A nanobody against a Chloroflexota FCP1 homology domain

The target is an FCP1 homology domain-containing protein from Chloroflexota, and the sequence used may represent just one domain of it. Its site is formed by helices and adjoining loops, and mixes charged side chains with nonpolar ones. The binder is a 112-residue nanobody.

Target sequence: MTTVKKARKYKPLLSLDFDGVLHWYRNGWKGARYIDDEPVPGAVEFVREASQYFRIVVYSSRSSQPGGIEAMQAWMEKYGFPEVKFANDKPKAFLTIDDRAIQFNGTWFDPQELLKFKPWNKPADEED

Starting nanobody: EVQLVESGGGLVQAGGSLRLSCVASGITIGDLTLAWYRQPPGNERDWVATITKKRIYYADSVKGRFTVSRDNAKNTLYLQMNSLEPEDTATYYCWDSYNTIWGQGTLVTVSS

Co-folded model of the target and the binder:
């Protein structure tokens, strides 16, 4: 049974990480200004569609480093992403998409099991 | 409906030139962000160049040899390809970032 939702007049904020989310990041870290991989397949389409339901902000470790926001902005423009905002500080987001995060459900984890965490991809400069 | 139709591909000798066209219908290309991609035989689709309202971006492999332009009166995006190399052999696609649609492609073959 399909539930009919009311159209939202105000859009909640969606926070997106950059490396390993929008940026495929297969080649690893080479500095905040050097972004040398292509988008994750479907990223442009996702951001375009998601912008109909959310305000989009990008929050990345690159954001606080010199030239980081400018580099991400140029990279997103050349791959045809819609214009988005960038955050220097952790945004007050409705939801966050990050490849290195766990949704907390009120139950704590064994820290030794957390050491086994692997992102959905492994950049070249990272080891098990 | 929105359509992109590429043309101008063909066989050319290394060092030669070709001009590709991408004619849009169902939208006015205006200042939209448009791009060229290429798919070499047996390989993934690679980004070539993007034209935005203010800027033009090129992949390092084509910089200095390829030029993107648009003619809003003809609703057409162009790719001028000079100094072609066998590695430029691919099916070339235009892409519209706003509607996230592709053209059908036009084949470019560069012989050595």
């Amino acid at each position: 049974m399909t539930t009919v939702k009311k159209a939202r007049k105000y859009k909640p904020l969606l926070s997106l990480d950059f490396d390993g989310v929008l940026h495929w990041y297969r080649n690893g870290w080479k500095g905040a200004r050097y972004i040398d991989d292509e988008p994750v397949p479907g990223a442009v389409e996702f951001v375009r569609e998601a912008s109909q339901y959310f305000r989009i902000v990008v929050y990345s470790s690159r954001s606080s480093q010199p030239g980081g926001i400018e580099a991400m902005q140029a990279w997103m423009e050349k791959y045809g992403f819609p214009e988005v905002k960038f955050a220097n500080d952790k945004p007050k987001a409705f939801l966050t998409i990050d490849d290195r995060a766990i949704q907390f459900n009120g139950t704590w984890f064994d820290p030794q099991e957390l050491l086994k965490f692997k992102p959905w991809n492994k950049p070249a400069d990272e080891e098990d | 409906e929105v359509q992109l139709v590429e043309s101008g591909g063909g066989l050319v000798q290394a060092g030669g030139s070709l001009r590709l066209s991408c004619v849009a219908s169902g939208i006015t290309i205006g200042d939209l962000t448009l791009a060229w991609y290429r798919q070499p035989p047996g390989n993934e689709r690679d980004w070539v160049a993007t034209i935005t309202k203010k800027r033009i971006y090129y992949a390092d492999s084509v910089k200095g040899r390829f030029t993107v332009s648009r003619d809003n009166a003809k609703n057409t995006l162009y790719l001028q390809m000079n100094s072609l190399e066998p590695e430029d052999t691919a099916t070339y696609y235009c892409w519209d970032s706003y509607n996230t649609i592709w053209g059908q492609g036009t084949l470019v073959t560069v012989s050595s």

All structures and binding outcomes here are predictions, with no measured affinity behind them. Numbering is sequential along each chain and follows no antibody scheme.

In the starting model, the binder's CDR2 gathers around target E77 and K78, while its framework residue W47 rests on target K78 and Y79. CDR3 meets target V44, E45, R48 and G80. Each round makes substitutions in the incumbent, the best nanobody so far, and is judged against it.

1. T52R/Y57Q/Y98F/T100L alters CDR2 and CDR3. Binder T52 and Y57 lie against target E77, with Y57 also hydrogen-bonding to it and touching K78. Binder Y98 grazes target R48, and T100 rests on target E45. Against the incumbent, the set is predicted to leave a much poorer binder. No reliable pose emerges, and the loss cannot be assigned to any one substitution.

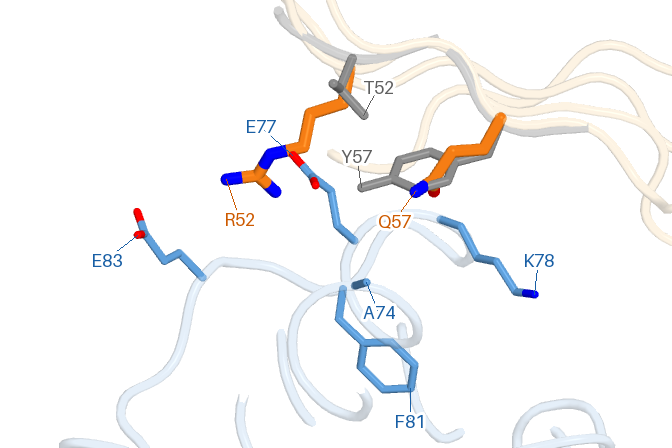
Y57Q and T52R overlaid on the incumbent's pose near target E77, K78 and E83, with old side chains gray, new ones orange and target residues blue. In every panel, a dashed line is a polar contact in that particular model; the discussion ignores those that don't recur across predictions.

2. T33R/R55Y/Y57E/Y98Q replaces T33 of CDR1, which brushes target E77 and G80, and R55, which forms a salt bridge with target E77, along with both tyrosines just described. Upon these substitutions, the modelled complex forms less readily. Its geometry is uncertain, but exchanging a positive neighbor of target E77 for a neutral one while adding an acid is a plausible cost.

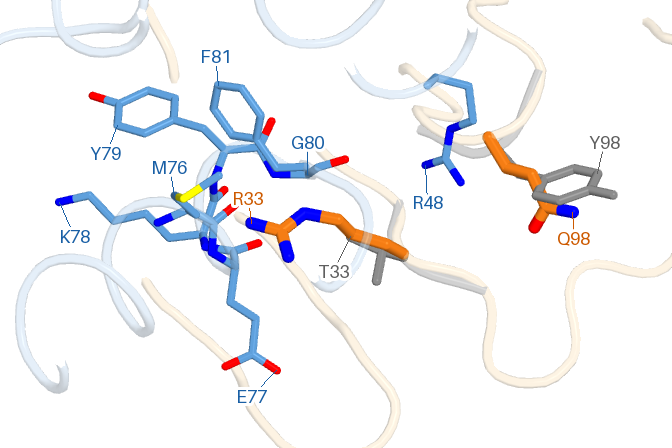
T33R and Y98Q overlaid on the incumbent's pose, with target R48, E77 and G80.

3. T100R lengthens the small CDR3 side chain that lies on target E45 and makes it positive. With it, predicted binding comes out far weaker than for the incumbent, and the nanobody finds no dependable placement. Pairing with the glutamate might seem natural, but target R48 is also close, so repulsion or excess length may outweigh that attraction.

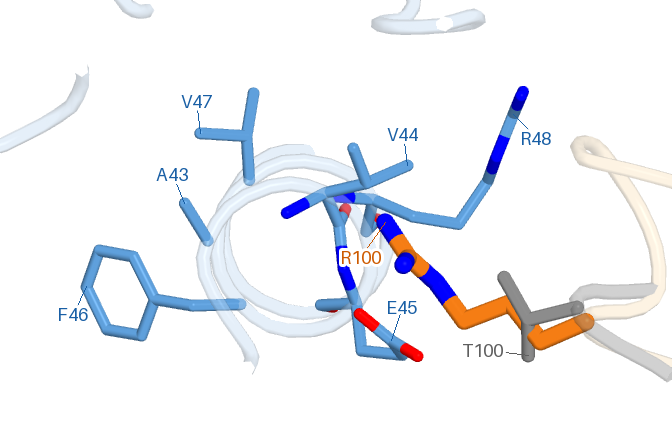
T100R overlaid on the incumbent's pose, with target V44, E45 and R48.

4. T52N/Y57H/Y98K/T100Q puts polar or charged side chains at the binder positions facing target E77, K78, R48 and E45. The set is predicted to make a much poorer binder than the incumbent. Without a trustworthy pose, the result suggests only that hydrogen-bonding potential is not enough to suit this charged surface.

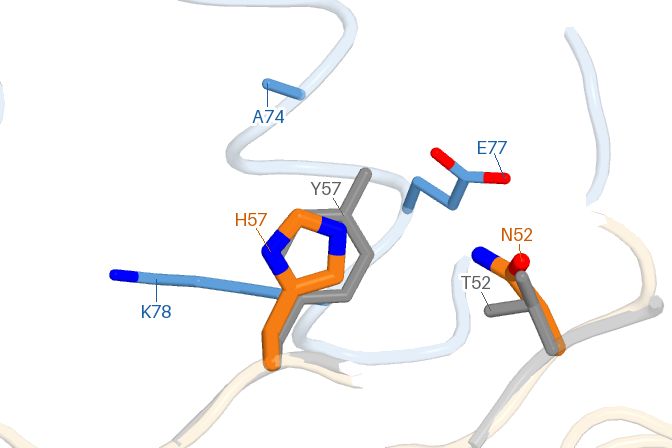
Y57H and T52N overlaid on the incumbent's pose, with target A74, E77 and K78.

5. Y57D exchanges the CDR2 ring that covers target E77 and K78, and hydrogen-bonds to E77, for a short acid. Upon this substitution, the computed complex forms far less readily. The arrangement is unresolved, but aspartate probably gives up the ring's packing while bringing negative charge close to target E77.

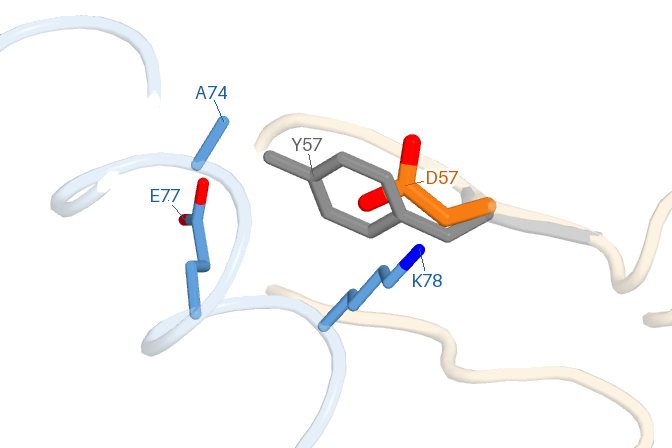
Y57D overlaid on the incumbent's pose, with target A74, E77 and K78.

6. Y57E replaces the same ring over target E77 and K78 with an acid one carbon longer. Predicted binding comes out far weaker than for the incumbent, again with no settled pose. Extra reach toward target K78 apparently cannot compensate for the missing ring and the like charge nearby.

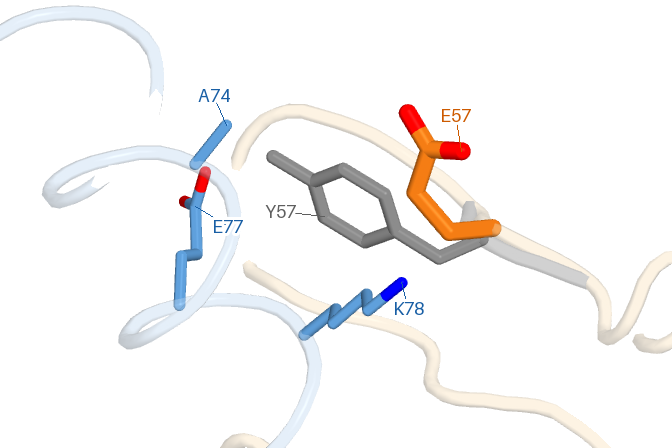
Y57E overlaid on the incumbent's pose, with target A74, E77 and K78.

7. T52Y places a large aromatic group where a small CDR2 threonine lies against target E77. Against the incumbent, it is predicted to leave a poorer binder. No firm pose is available to explain this, though tyrosine may crowd the binder residues clustered around that glutamate.

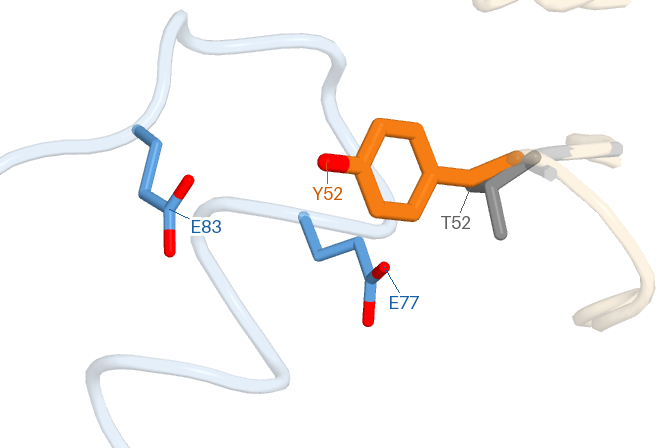
T52Y overlaid on the incumbent's pose, with target E77 and E83.

8. Y57E/W95M/Y98S/T100R replaces W95, the CDR3 tryptophan lying on target V44 and G80, together with the residues facing target E77, K78, R48 and E45. Upon these changes, the modelled complex forms far less readily and lacks a defined geometry. Y57E and T100R are each costly alone, so little can be learned about the other two.

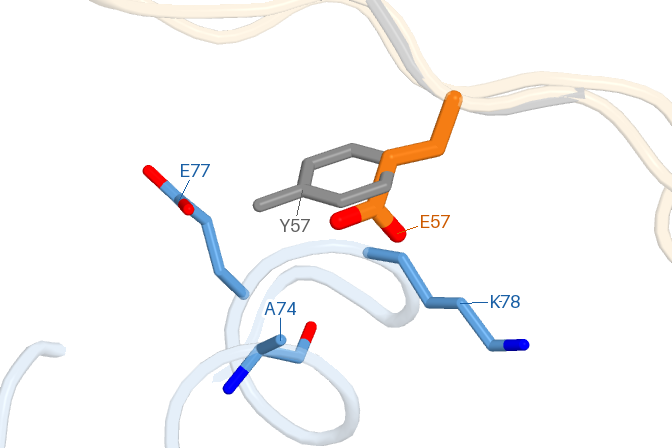
Y57E overlaid on the incumbent's pose, with target A74, E77 and K78.

9. R55K keeps the positive charge of the CDR2 residue that forms a salt bridge with target E77. With it, predicted binding comes out far weaker than for the incumbent, and no credible pose remains. Charge alone seems insufficient: arginine reaches farther than lysine, and its flat guanidinium group can engage both oxygens of a carboxylate.

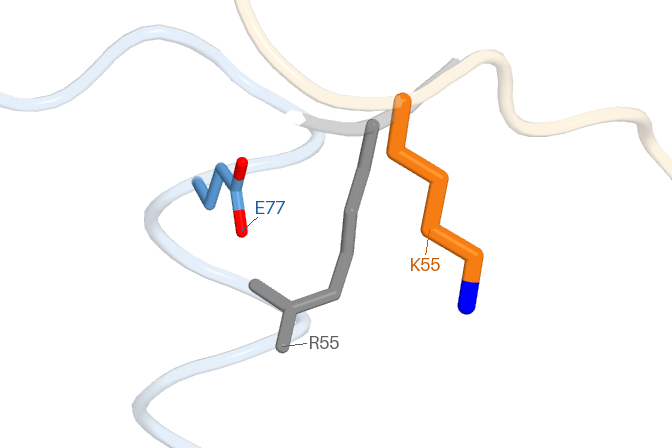
R55K beside target E77.

10. Y57F removes the hydroxyl that hydrogen-bonds to target E77 and keeps the ring lying over E77 and K78. Against the incumbent, it is predicted to leave a much better binder, and it is carried forward. F57 still covers both target residues, and binder R55 now packs against target E77 as well. The ring probably supplies the useful contact, against the nonpolar stems of these charged side chains, while the hydroxyl may hinder R55 from settling.

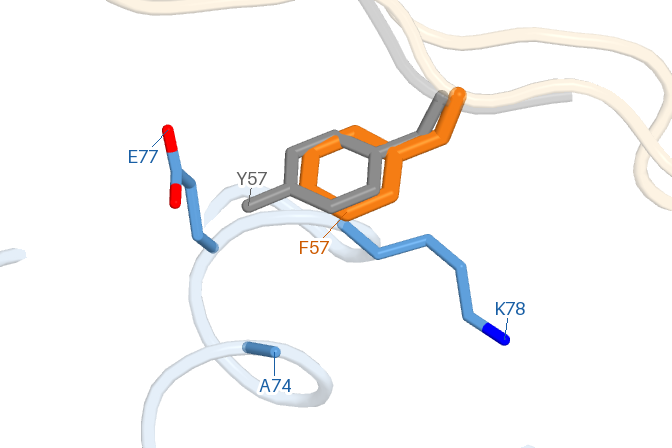
Y57F with target A74, E77 and K78.

11. L32N/I56P/F57Y/Y98P changes L32 and I56, neither in steady contact with the target, restores the hydroxyl over target E77 and K78, and replaces Y98, whose backbone now hydrogen-bonds to target R48. Upon these substitutions, the computed complex forms far less readily. Y57 regains its hydrogen bond, but binder T52 loses one to target E77, and R55 loses both salt bridge and packing there. P98, which has no backbone NH, only skims target R48. Binder S97 gains hydrogen bonds to target R48 and the G80 backbone, apparently too little to offset a disturbed CDR2.

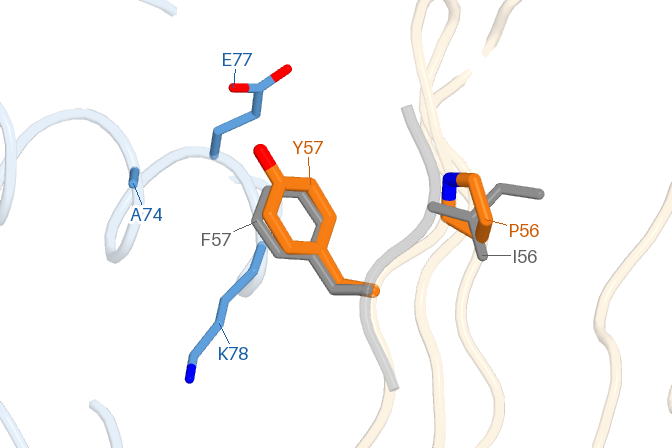
F57Y and I56P with target A74, E77 and K78.

12. Y98K puts a positive side chain on the CDR3 residue whose backbone bonds to target R48. With it, predicted binding comes out about equal to the incumbent's, and the substitution is not kept. The backbone hydrogen bond survives, which may explain why so different a side chain is tolerated.

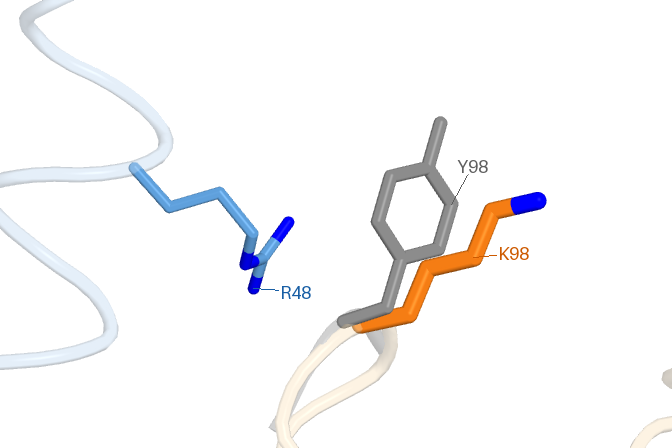
Y98K beside target R48.

13. A35L enlarges a CDR1 residue that has no steady target contact. Against the incumbent, it is predicted to leave a better binder, and it is retained. L35 reaches target Y79, and binder Y98 now packs on target R48, although binder W95 loses contact with target Y79 and G80. Leucine probably fills space beside the tyrosine ring that alanine leaves empty.

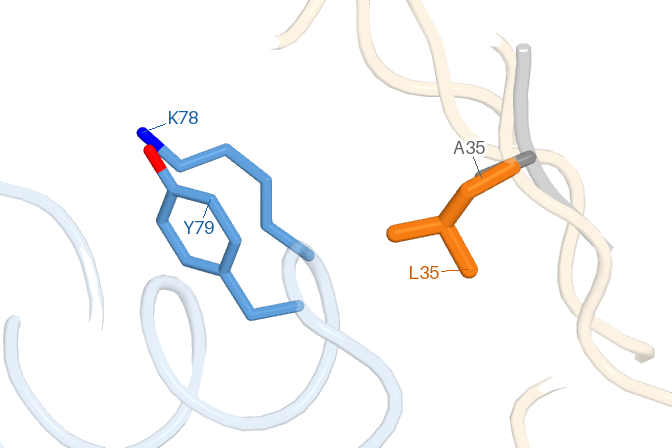
A35L with target K78 and Y79.

14. T100I swaps the threonine on target E45 for a nonpolar residue with the same branching. Upon this substitution, the modelled complex forms about as readily, and the incumbent stands. I100 lies on target E45 as before, suggesting that the threonine hydroxyl contributes little.

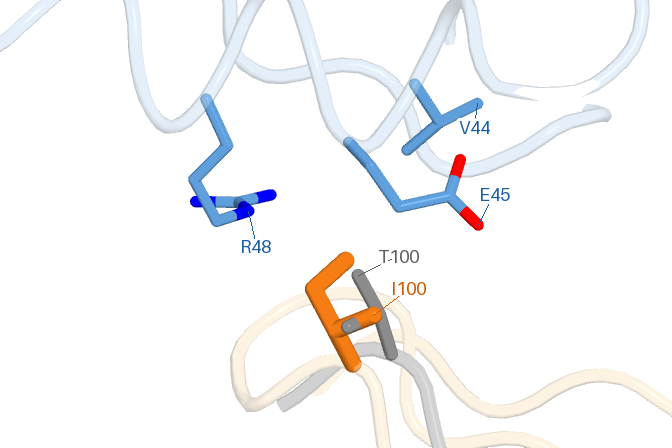
T100I with target V44, E45 and R48.

15. F57E replaces the phenyl ring on target E77 and K78 with an acid. Predicted binding comes out far weaker than for the incumbent, with no convincing pose. As in rounds 5 and 6, lost packing and repulsion from target E77 are the likely causes, and L35 does not make up for them.

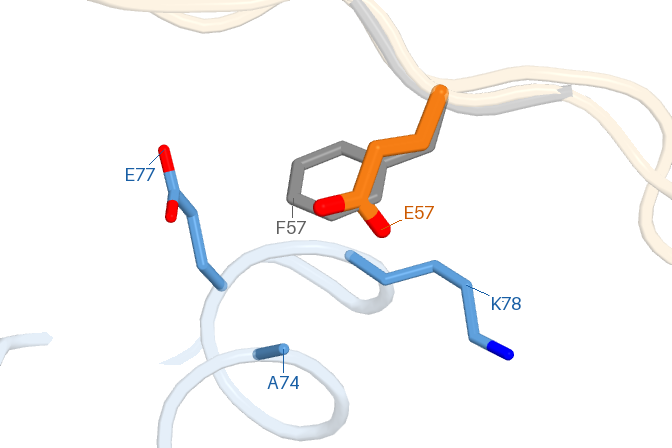
F57E overlaid on the incumbent's pose, with target A74, E77 and K78.

16. L32N/K54Y/Y98D/T100I changes the noncontacting L32, the CDR2 lysine that forms a salt bridge with target E83, and the CDR3 residues lying on target R48 and E45. Against the incumbent, the set is predicted to leave a better binder, and all four are carried forward. Y54 hydrogen-bonds to target E83, D98 forms a salt bridge with target R48, and I100 touches both E45 and R48 on the target, while N32 stays out of steady contact. Closer engagement of target R48 is a plausible reason, but no substitution can take sole credit, and T100I alone makes no clear difference.

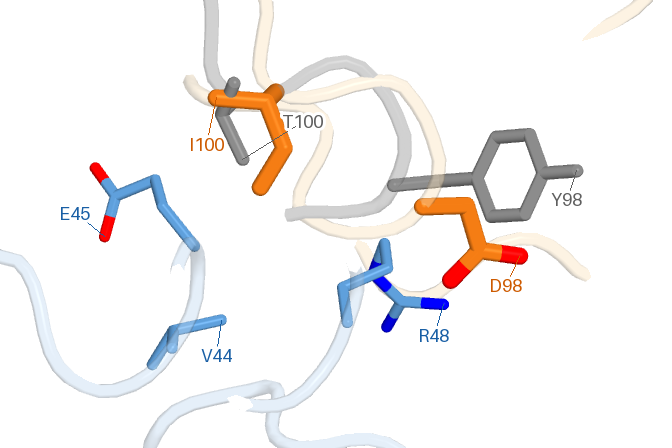
T100I and Y98D with target V44, E45 and R48.

17. T50D/T52I/Y54M/S97R replaces four hydroxyl-bearing residues. Binder T50 rests on target K78 and hydrogen-bonds to its backbone, T52 and Y54 bond to target E77 and E83 respectively, and S97 bonds to target R48 and the G80 backbone. Upon these changes, the computed complex forms far less readily. No pose is secure, but lost hydrogen bonds and an arginine crowded against target G80 could both contribute.

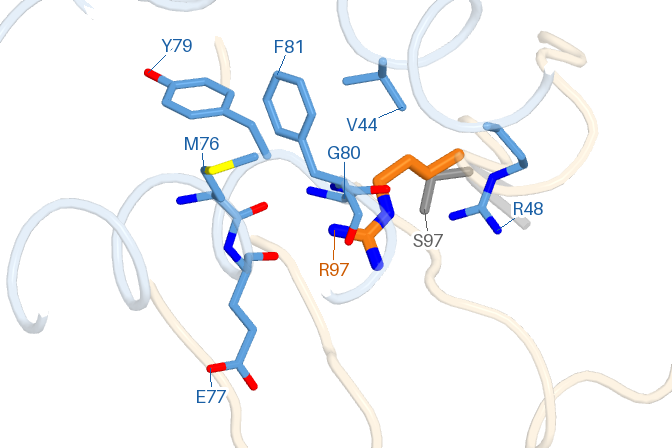
S97R overlaid on the incumbent's pose, with target R48, Y79 and G80.

18. T50K/T52R/F57H/W95L changes the threonines bonded to target K78 and E77, the ring covering both, and the tryptophan on target V44. With this set, predicted binding comes out far weaker than for the incumbent, and the placement is uncertain. Long cations may fit poorly where threonines sit close to the target, and the smaller residues at 57 and 95 offer less packing surface, but these effects cannot be separated.

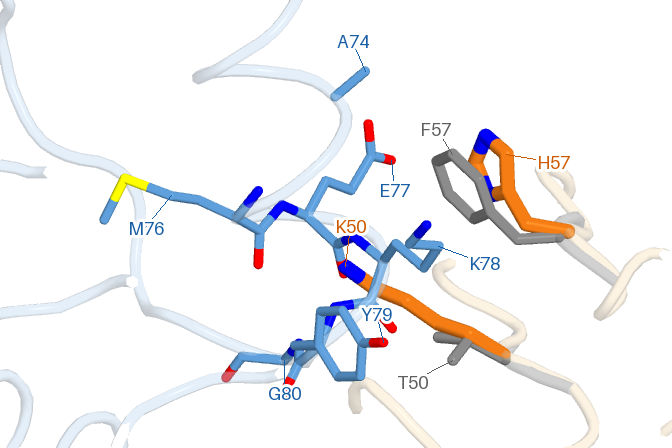
T50K and F57H overlaid on the incumbent's pose, with target E77, K78 and Y79.

19. Y54K/F57Y/D98Y/I100S returns three positions to their starting residues and puts serine at 100, altering the contacts with target E83, E77, K78, R48 and E45. Against the incumbent, the set is predicted to leave a poorer binder. K54 makes no steady contact, Y98 only grazes target R48, and S100 hydrogen-bonds to target E45 but no longer reaches R48. Y57 bonds to target E77 again while binder R55 loses its packing there, echoing the trade seen in round 10. The new hydrogen bonds seem not to repay what is lost.

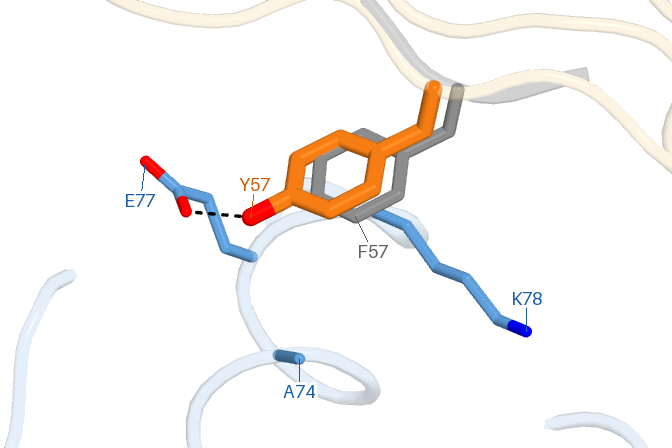
F57Y with target A74, E77 and K78.

The best design overall is that of round 16, which differs from the start by L32N/A35L/K54Y/Y57F/Y98D/T100I. It is predicted to bind far better than the starting nanobody, and its interface is modelled with confidence.

Final nanobody: EVQLVESGGGLVQAGGSLRLSCVASGITIGDNTLLWYRQPPGNERDWVATITKYRIFYADSVKGRFTVSRDNAKNTLYLQMNSLEPEDTATYYCWDSDNIIWGQGTLVTVSS

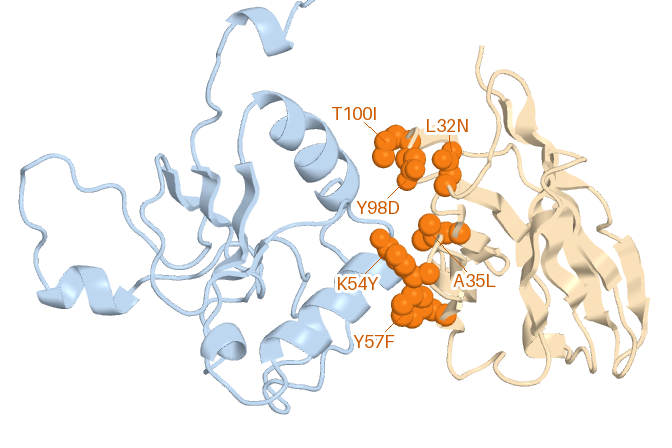
The whole final complex, with the target pale blue, the binder pale orange and side chains that differ from the start as orange spheres.

The predictions favor a binder that closely surrounds target E77 and K78. This calls for arginine at binder position 55, phenylalanine at 57, and small hydrogen-bonding residues such as the threonines at 50 and 52. Target Y79 is suited by nonpolar packing from L35 and W47, and target V44 by W95, although neither tryptophan is tested alone.

Around target G80, R48 and E45, the favored design has a small serine at 97, aspartate at 98 and a compact, uncharged residue at 100, while Y54 hydrogen-bonds to target E83. The support for D98 and Y54 comes only from combined substitutions, and position 98 also tolerates lysine. Framework E44 of the binder lies near the like charge of target E38, a possible liability that remains untested.

The predictions disfavor an acid or a tyrosine hydroxyl at 57, lysine at 55, a bulky ring at 52 and arginine at 100. On this charged surface, shape and packing appear to count as much as an opposite charge or an extra hydrogen bond.